Designing a minibinder for a Pseudoalteromonas DUF4019 protein

The starting design is a 93-residue minibinder that lays its strands, a helix and some loops against a DUF4019 domain-containing protein from Pseudoalteromonas. All structures and outcomes here are model predictions, untested by experiment.

Target: MKYFVFIALLSFNVMANQTQVEPNATRWLSLVDNGQYAESWQGTSERFQRLVNEKQWQTALEQVRTPLGKLINRSLLDATDHNKLPGMPEGKYKVFQFNTQYENKAQSLETLSMALSDGQWQTIGYFIK

Starting binder: MSEKVKKAIEKLVDEVIEFLKEKLSKGKEIPDSYYGAYFGDDDEENPFYINELLEKNPDGTIDVDASAFSEETEEYAEEFEKRLEEKIKELLQ

Structure prediction before any mutation:
């Protein structure tokens, strides 16, 4: 039987788009997608938590996510590393943008910002357009 | 609003502008739907948090949509939004 080396090259190109998402980002987004908003707040930074309490956070996420319905698909559009974000101290930051499809909205832009603190990536911002 | 808050808003505006200048100097485009999540000045006397979204219009202008998580800090988000829009117009002309 003949070998099909050709297929392996195509698989490599597809996987390259998927490899830049921080595992804690994926885990945190699952909390939000499942309506576990209190747990998602626990995954935010201490700085964020001092300025936005759990109830404010839960109310904001309910207002944004409930009308959208369930997640259908999420695809990474961009991932960037930064040493400084506006309004933040010098540190290590990751910003992700996703093209996301929900039951009630065919195309949304999700933006997730994370900071490294004590060896852990923690959420410092989340937007849906 | 207090002078401390006015200075914190201006500092945050200046930091956003410097961030945008850095992206533009590297040949990066400003996304038409997002620029990032921002924290306000975190010194103990004037802490606030502002969400910020940049939105590019068909005419090339950029709208700023800023919000906060409390009624008091929503006033700060509105002032930040106004000042940032003015500075972005200066940056892009």

The binder's first helix rests against the target loop around Pro86. Binder Phe39 and Tyr49 meet a largely hydrophobic patch around target Phe48, and binder Phe69 lies against target Val52, Gln56 and Ala60. The binder's second strand reaches target Phe127 and Lys129. Each round mutates the best design so far, called the parent.

Round 1. Between the parent and p.Leu12His + p.Ser33Asp, the better predicted binder is the parent, by far. Binder Leu12 grazes target Pro86 and Gly87, and binder Ser33 rests against target Leu109. The variant cannot be placed reliably. A polar ring in the helix or a charge beside leucine could be responsible.

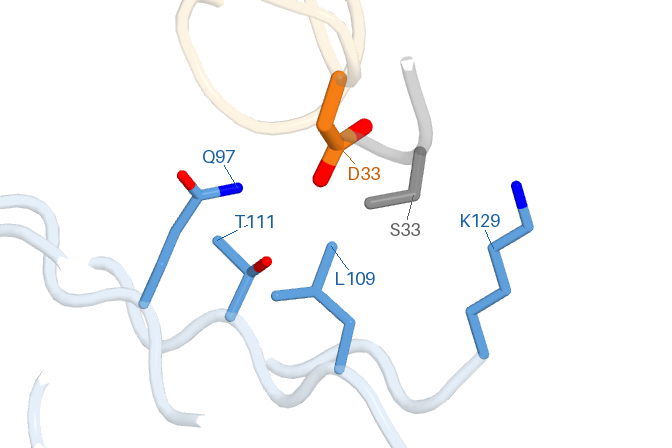
Binder p.Ser33Asp laid onto the parent's pose near target Gln97 and Leu109, with the old side chain gray, the new one orange and target residues blue. In every panel, a dashed line is a polar contact in that particular model; the text counts only contacts that most of the models share.

Round 2. For binding, p.Asp65Glu is predicted to be inconsequential. Neither acid makes lasting contact with the target from the binder's third strand, so the extra methylene apparently has nothing to offer.

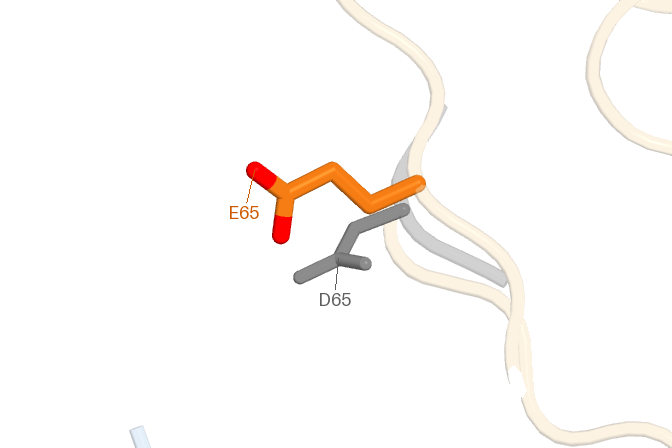
Binder p.Asp65Glu, with no target residue close enough to draw.

Round 3. The p.Asp42Glu variant performs on par with the parent in the model. Binder Asp42, in a loop, touches target Arg47 and forms a salt bridge with target Arg50. Glutamate keeps neither contact, which suggests that they contribute little.

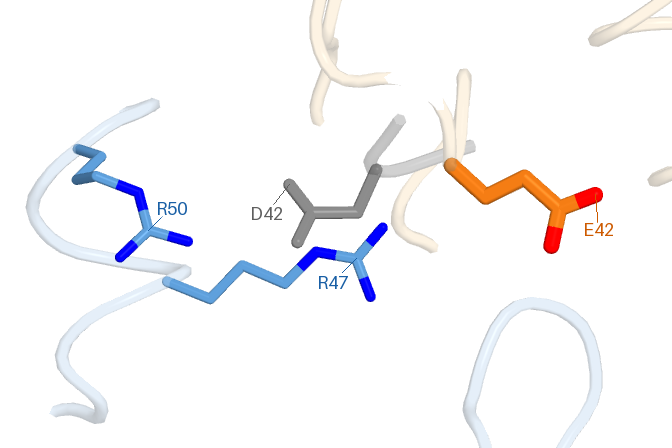
Binder p.Asp42Glu with target Arg47 and Arg50.

Round 4. It would seem that p.Asn51Gln leaves predicted affinity higher. Binder Asn51, in the second strand, lies against target Phe127. Glutamine keeps that contact and adds a hydrogen bond to the backbone of target Tyr126, plausibly thanks to its longer reach. Binder Asp65 and Ser67 also settle against Phe127, and binder Phe69 against target Phe48, although Phe69 loses its backbone hydrogen bond to target Gln56 and binder Glu15 its salt bridge to target Lys84. This variant becomes the parent.

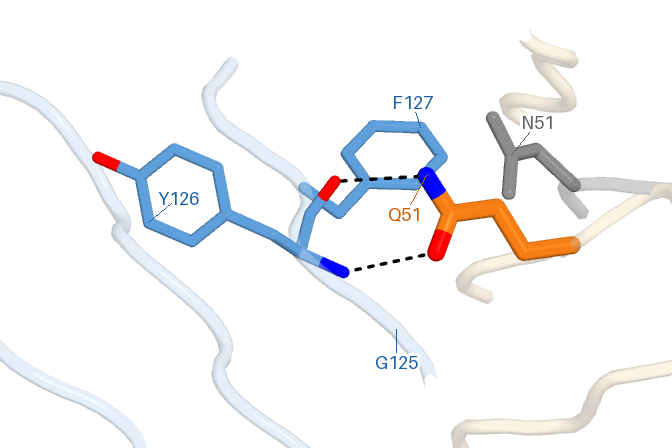
Binder p.Asn51Gln with target Gly125, Tyr126 and Phe127.

Round 5. With p.Ala37Asn + p.Pro47Ala, predicted engagement with the target fades sharply. Binder Ala37 brushes target Pro86 and Met88, while binder Pro47 sits against target Leu51. The variant has no dependable pose. Asparagine may be too polar for its surroundings, or the loop may need proline's rigidity.

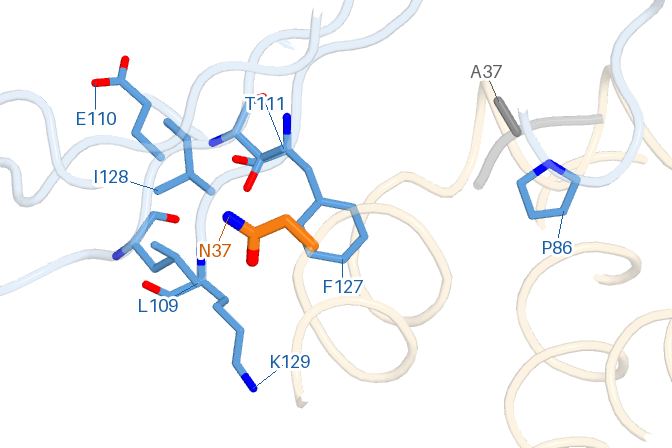
Binder p.Ala37Asn laid onto the parent's pose, with target residues including Pro86, Thr111 and Phe127.

Round 6. Of the parent and p.Tyr34Phe + p.Ser70Ile, the model strongly prefers the parent. Binder Tyr34 only skims target Pro86, and binder Ser70 meets target Gln56. Both mutations remove a hydroxyl, and no clear binding arrangement emerges. Such modest contacts do not explain so large a loss.

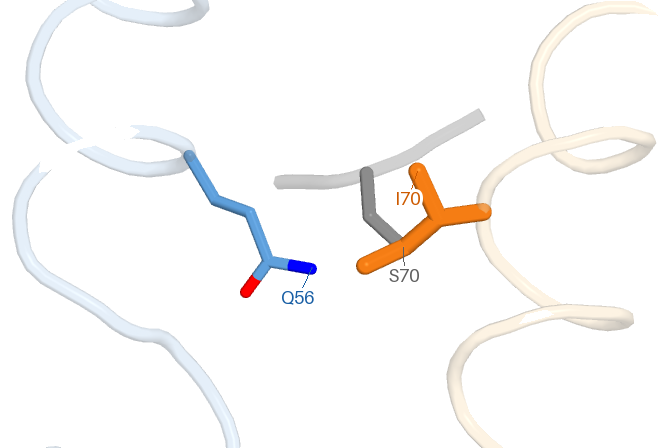
Binder p.Ser70Ile laid onto the parent's pose beside target Gln56.

Round 7. The pair p.Asp65Lys + p.Ala66Thr makes little difference to predicted binding. In this parent, binder Asp65 touches target Phe127 and forms a salt bridge with target Lys129. Lysine gives up both but still lies against Lys129, while binder residue 66 brushes Phe127 as either alanine or threonine. The charge at position 65 seems unimportant.

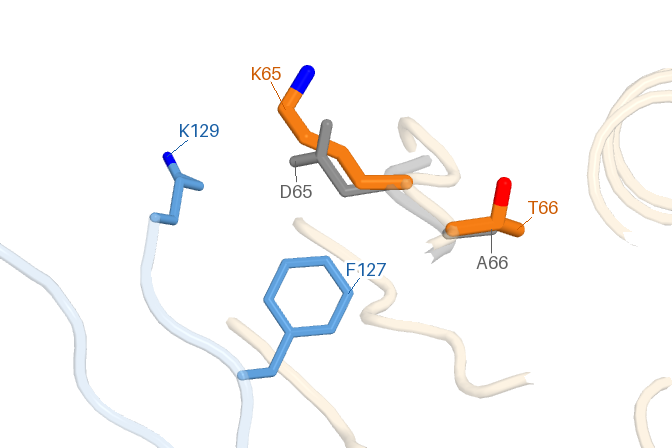
Binder p.Asp65Lys + p.Ala66Thr with target Phe127 and Lys129.

Round 8. In the model, p.Asp42Glu + p.Leu53Glu performs worse than the parent. Binder residue 42 loses its salt bridge to target Arg47. Binder Glu53 keeps leucine's contacts with target Phe127 and Lys129 and adds a salt bridge to the latter. Since p.Asp42Glu alone was neutral on the earlier parent, suspicion falls on Glu53: a carboxylate may cover an aromatic ring too poorly for the new bridge to compensate.

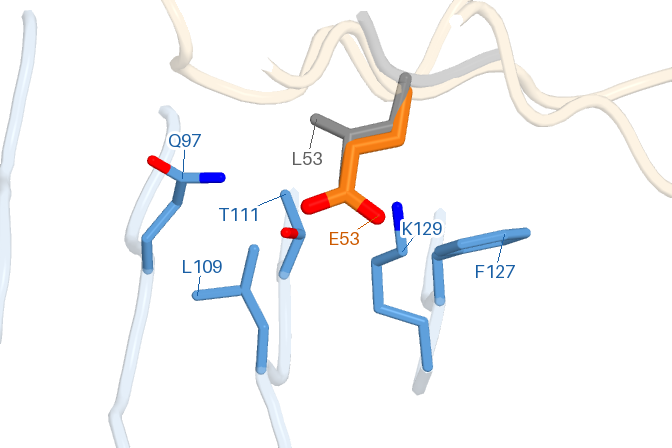
Binder p.Leu53Glu with target Leu109, Phe127 and Lys129.

Round 9. It appears that p.Asp42Asn + p.Tyr49Lys leaves predicted affinity far lower. Asparagine removes the binder charge that pairs with target Arg47. Binder Tyr49 covers target Phe48, Leu51 and Val52 and hydrogen bonds to the backbone of target Ile124. The variant finds no trustworthy pose. Lysine on that hydrophobic patch is the likelier cause, though it is not tried alone.

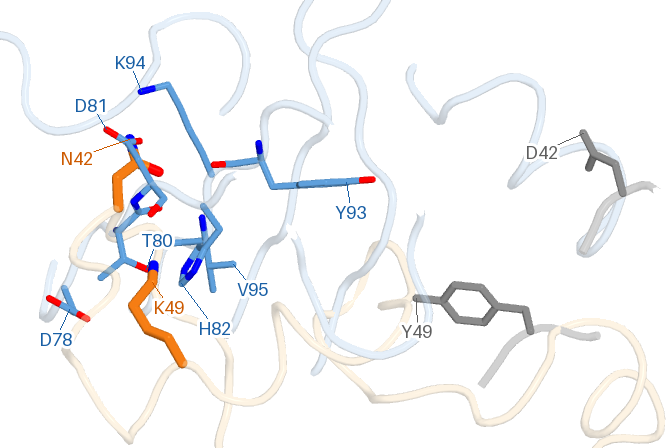
Binder p.Asp42Asn + p.Tyr49Lys laid onto the parent's pose, with target residues including His82, Tyr93 and Val95.

Round 10. With p.Gly40Tyr + p.Asp42Glu, modelled engagement likely intensifies. Binder Gly40, in the first strand, has no lasting target contact, whereas tyrosine lightly touches target Leu51. Binder residue 42 lets go of target Arg47, and binder Asp41 takes over the salt bridge. Tyrosine may steady the strand and reposition the loop, but its contribution is not isolated. Both mutations carry forward into the new parent.

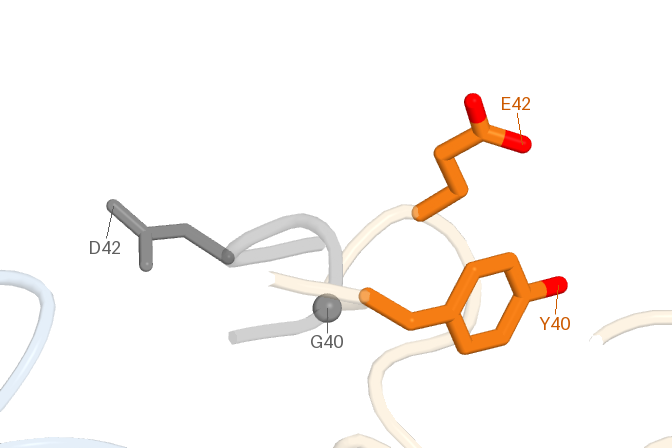
Binder p.Gly40Tyr + p.Asp42Glu, with the old binder laid onto the new pose and no target residue close enough to draw.

Round 11. Between p.Asp41Gly + p.Phe48Glu and the parent, the parent is expected to bind much better. Glycine removes the binder acid now paired with target Arg47. The binder's own Phe48 only grazes target Leu51, but may help support the second strand. With no credible pose for the variant, either loss could matter.

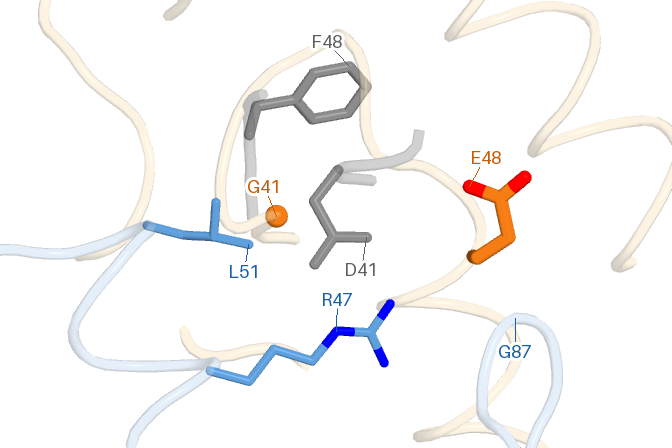
Binder p.Asp41Gly + p.Phe48Glu laid onto the parent's pose near target Arg47, Leu51 and Gly87.

Round 12. For binding, p.Tyr38Ile is predicted to be harmful. Binder Tyr38 rests against target Pro86, while isoleucine meets target Met88 instead. The binder's helix gains contact with Pro86, but binder Tyr34, Phe39 and Asp41 lose their hold on target Pro86, Ile124 and Arg47, respectively. A flat aromatic ring probably suits the proline better than a branched chain does.

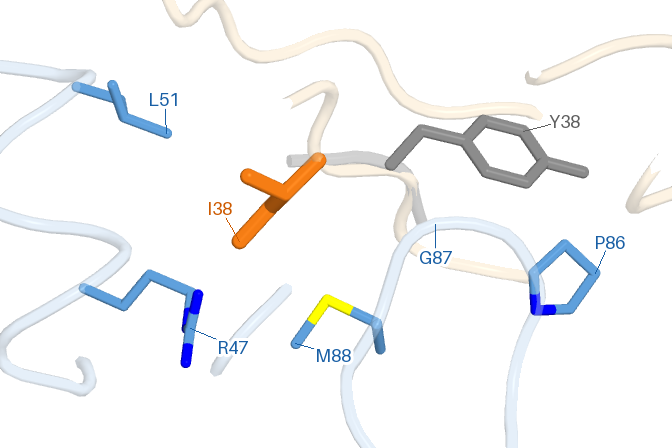
Binder p.Tyr38Ile with target Pro86, Gly87 and Met88.

Round 13. The p.Tyr35Phe + p.Glu55Pro variant performs far worse than the parent in the model. Binder Tyr35 spans target Val95, Thr111, Ser113 and Phe127, and binder Glu55 forms a salt bridge with target Lys129. The variant's placement is uncertain. Tyrosine's hydroxyl may suit its partly polar surroundings, while proline both removes a charge and may distort the strand.

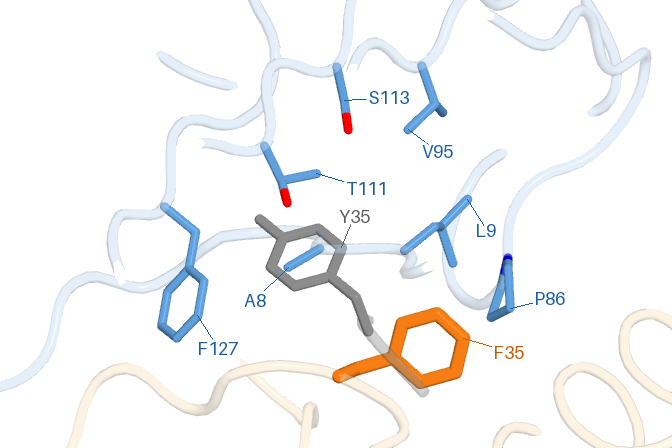
Binder p.Tyr35Phe with target Val95, Thr111, Ser113 and Phe127.

Round 14. It seems that p.Phe39Met + p.Phe69Arg leaves computed affinity much lower. Binder Met39 preserves phenylalanine's contacts with target Arg47, Phe48, Leu51, Met88 and Ile124. Binder Arg69 stays against target Val52, Trp57 and Ala60 and hydrogen bonds to the backbone of target Tyr126, but loses target Phe48. Binder Ser67 also leaves target Phe127. Burying a charge may be costly, though methionine could also fit less snugly.

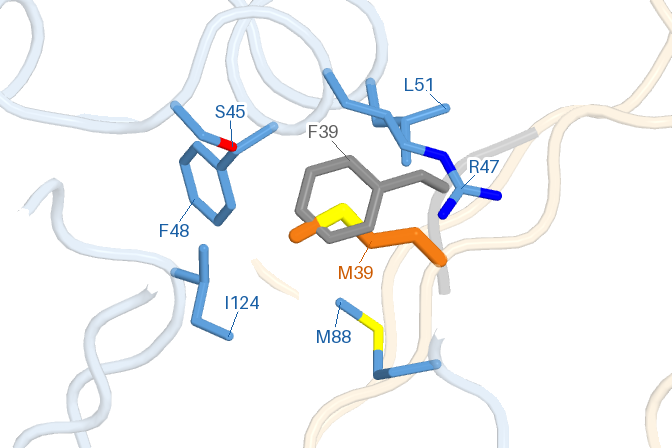
Binder p.Phe39Met with target Arg47, Phe48, Leu51, Met88 and Ile124.

Round 15. With p.Tyr35Gly + p.Ala37Phe, predicted engagement falls steeply. Binder Gly35 keeps only faint contacts where tyrosine covered the target's strands. Binder Phe37 reaches target Ser113, Ile124, Gly125 and Tyr126, but binder Gln51 loses its hydrogen bond to Tyr126 and binder Ser67 leaves target Phe127. The pair may open a gap in one place and crowd another.

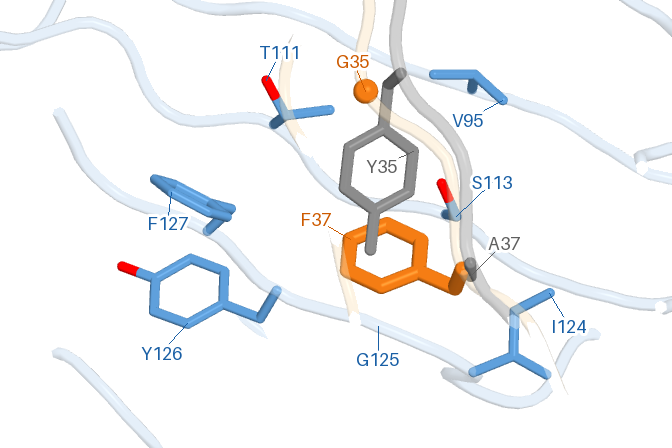
Binder p.Tyr35Gly + p.Ala37Phe with target Val95, Ser113, Ile124, Tyr126 and Phe127.

Round 16. Of the parent and p.Glu52Asp + p.Phe69Tyr, neither is predicted to bind better. Binder residue 52 gives up a glancing contact with target Phe127. Binder Tyr69 retains target Phe48, Val52, Trp57 and Ala60 and adds a hydrogen bond to the backbone of target Tyr126. Arginine made that bond too, so the aromatic ring looks more important than the bond.

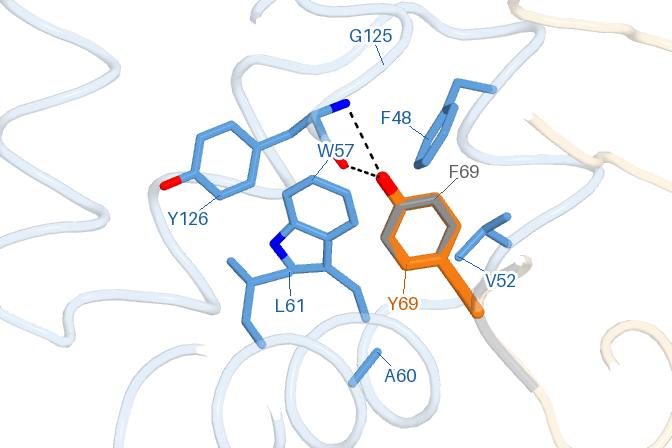
Binder p.Phe69Tyr with target Phe48, Val52, Trp57, Ala60 and Tyr126.

Round 17. For binding, p.Ser67Lys is predicted to be very harmful. Binder Ser67 nestles against target Phe127, whereas lysine only brushes Phe127, Ala60 and Val64. Binder Gln51 loses Phe127 as well, and binder Tyr34 and Tyr35 lose target Pro86 and Val95, respectively. A long, charged chain seems not to fit this nonpolar spot.

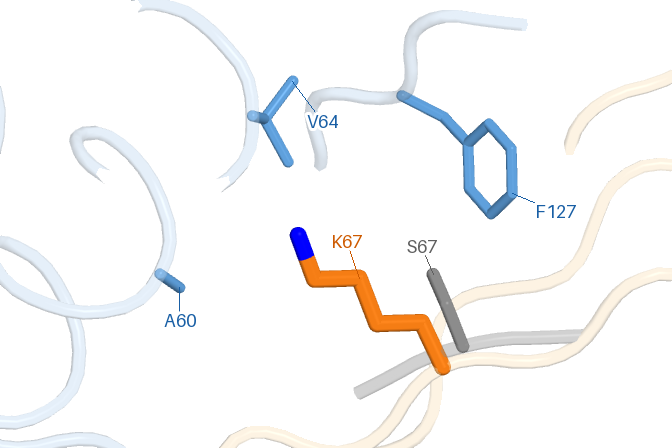
Binder p.Ser67Lys with target Ala60, Val64 and Phe127.

The best design overall comes from round 10 and carries p.Gly40Tyr + p.Asp42Glu + p.Asn51Gln. It is predicted to bind far better than the start, with a confidently modelled interface.

Final binder: MSEKVKKAIEKLVDEVIEFLKEKLSKGKEIPDSYYGAYFYDEDEENPFYIQELLEKNPDGTIDVDASAFSEETEEYAEEFEKRLEEKIKELLQ

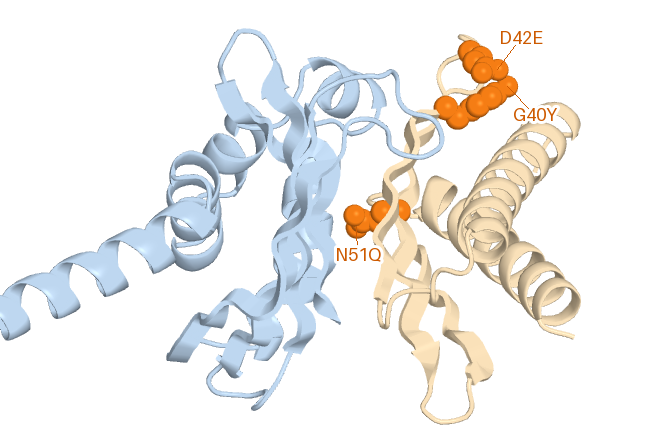
The final complex, with the target pale blue, the binder pale orange and side chains that differ from the start as orange spheres.

The predictions favor a binder that covers the target's hydrophobic surface with aromatic rings: Phe39, Tyr49 and Phe69 (or tyrosine) around target Phe48, Tyr38 on target Pro86, and Tyr35 across the strands by target Val95. Around target Phe127, they favor binder Gln51 reaching the Tyr126 backbone, hydrophobic Leu53 and small Ser67. Binder Asp41 and Glu55 supply acids for target Arg47 and Lys129, and the pairing of binder Tyr40 with Glu42 is worth keeping. Binder position 65 tolerates either charge.

They disfavor charges at binder positions 49, 53, 67 and 69, larger side chains at Ala37, and replacing Tyr35 or Tyr38, although only the lessons at 38 and 67 rest on single mutations. In these models, an added salt bridge or hydrogen bond is no substitute for a close nonpolar fit.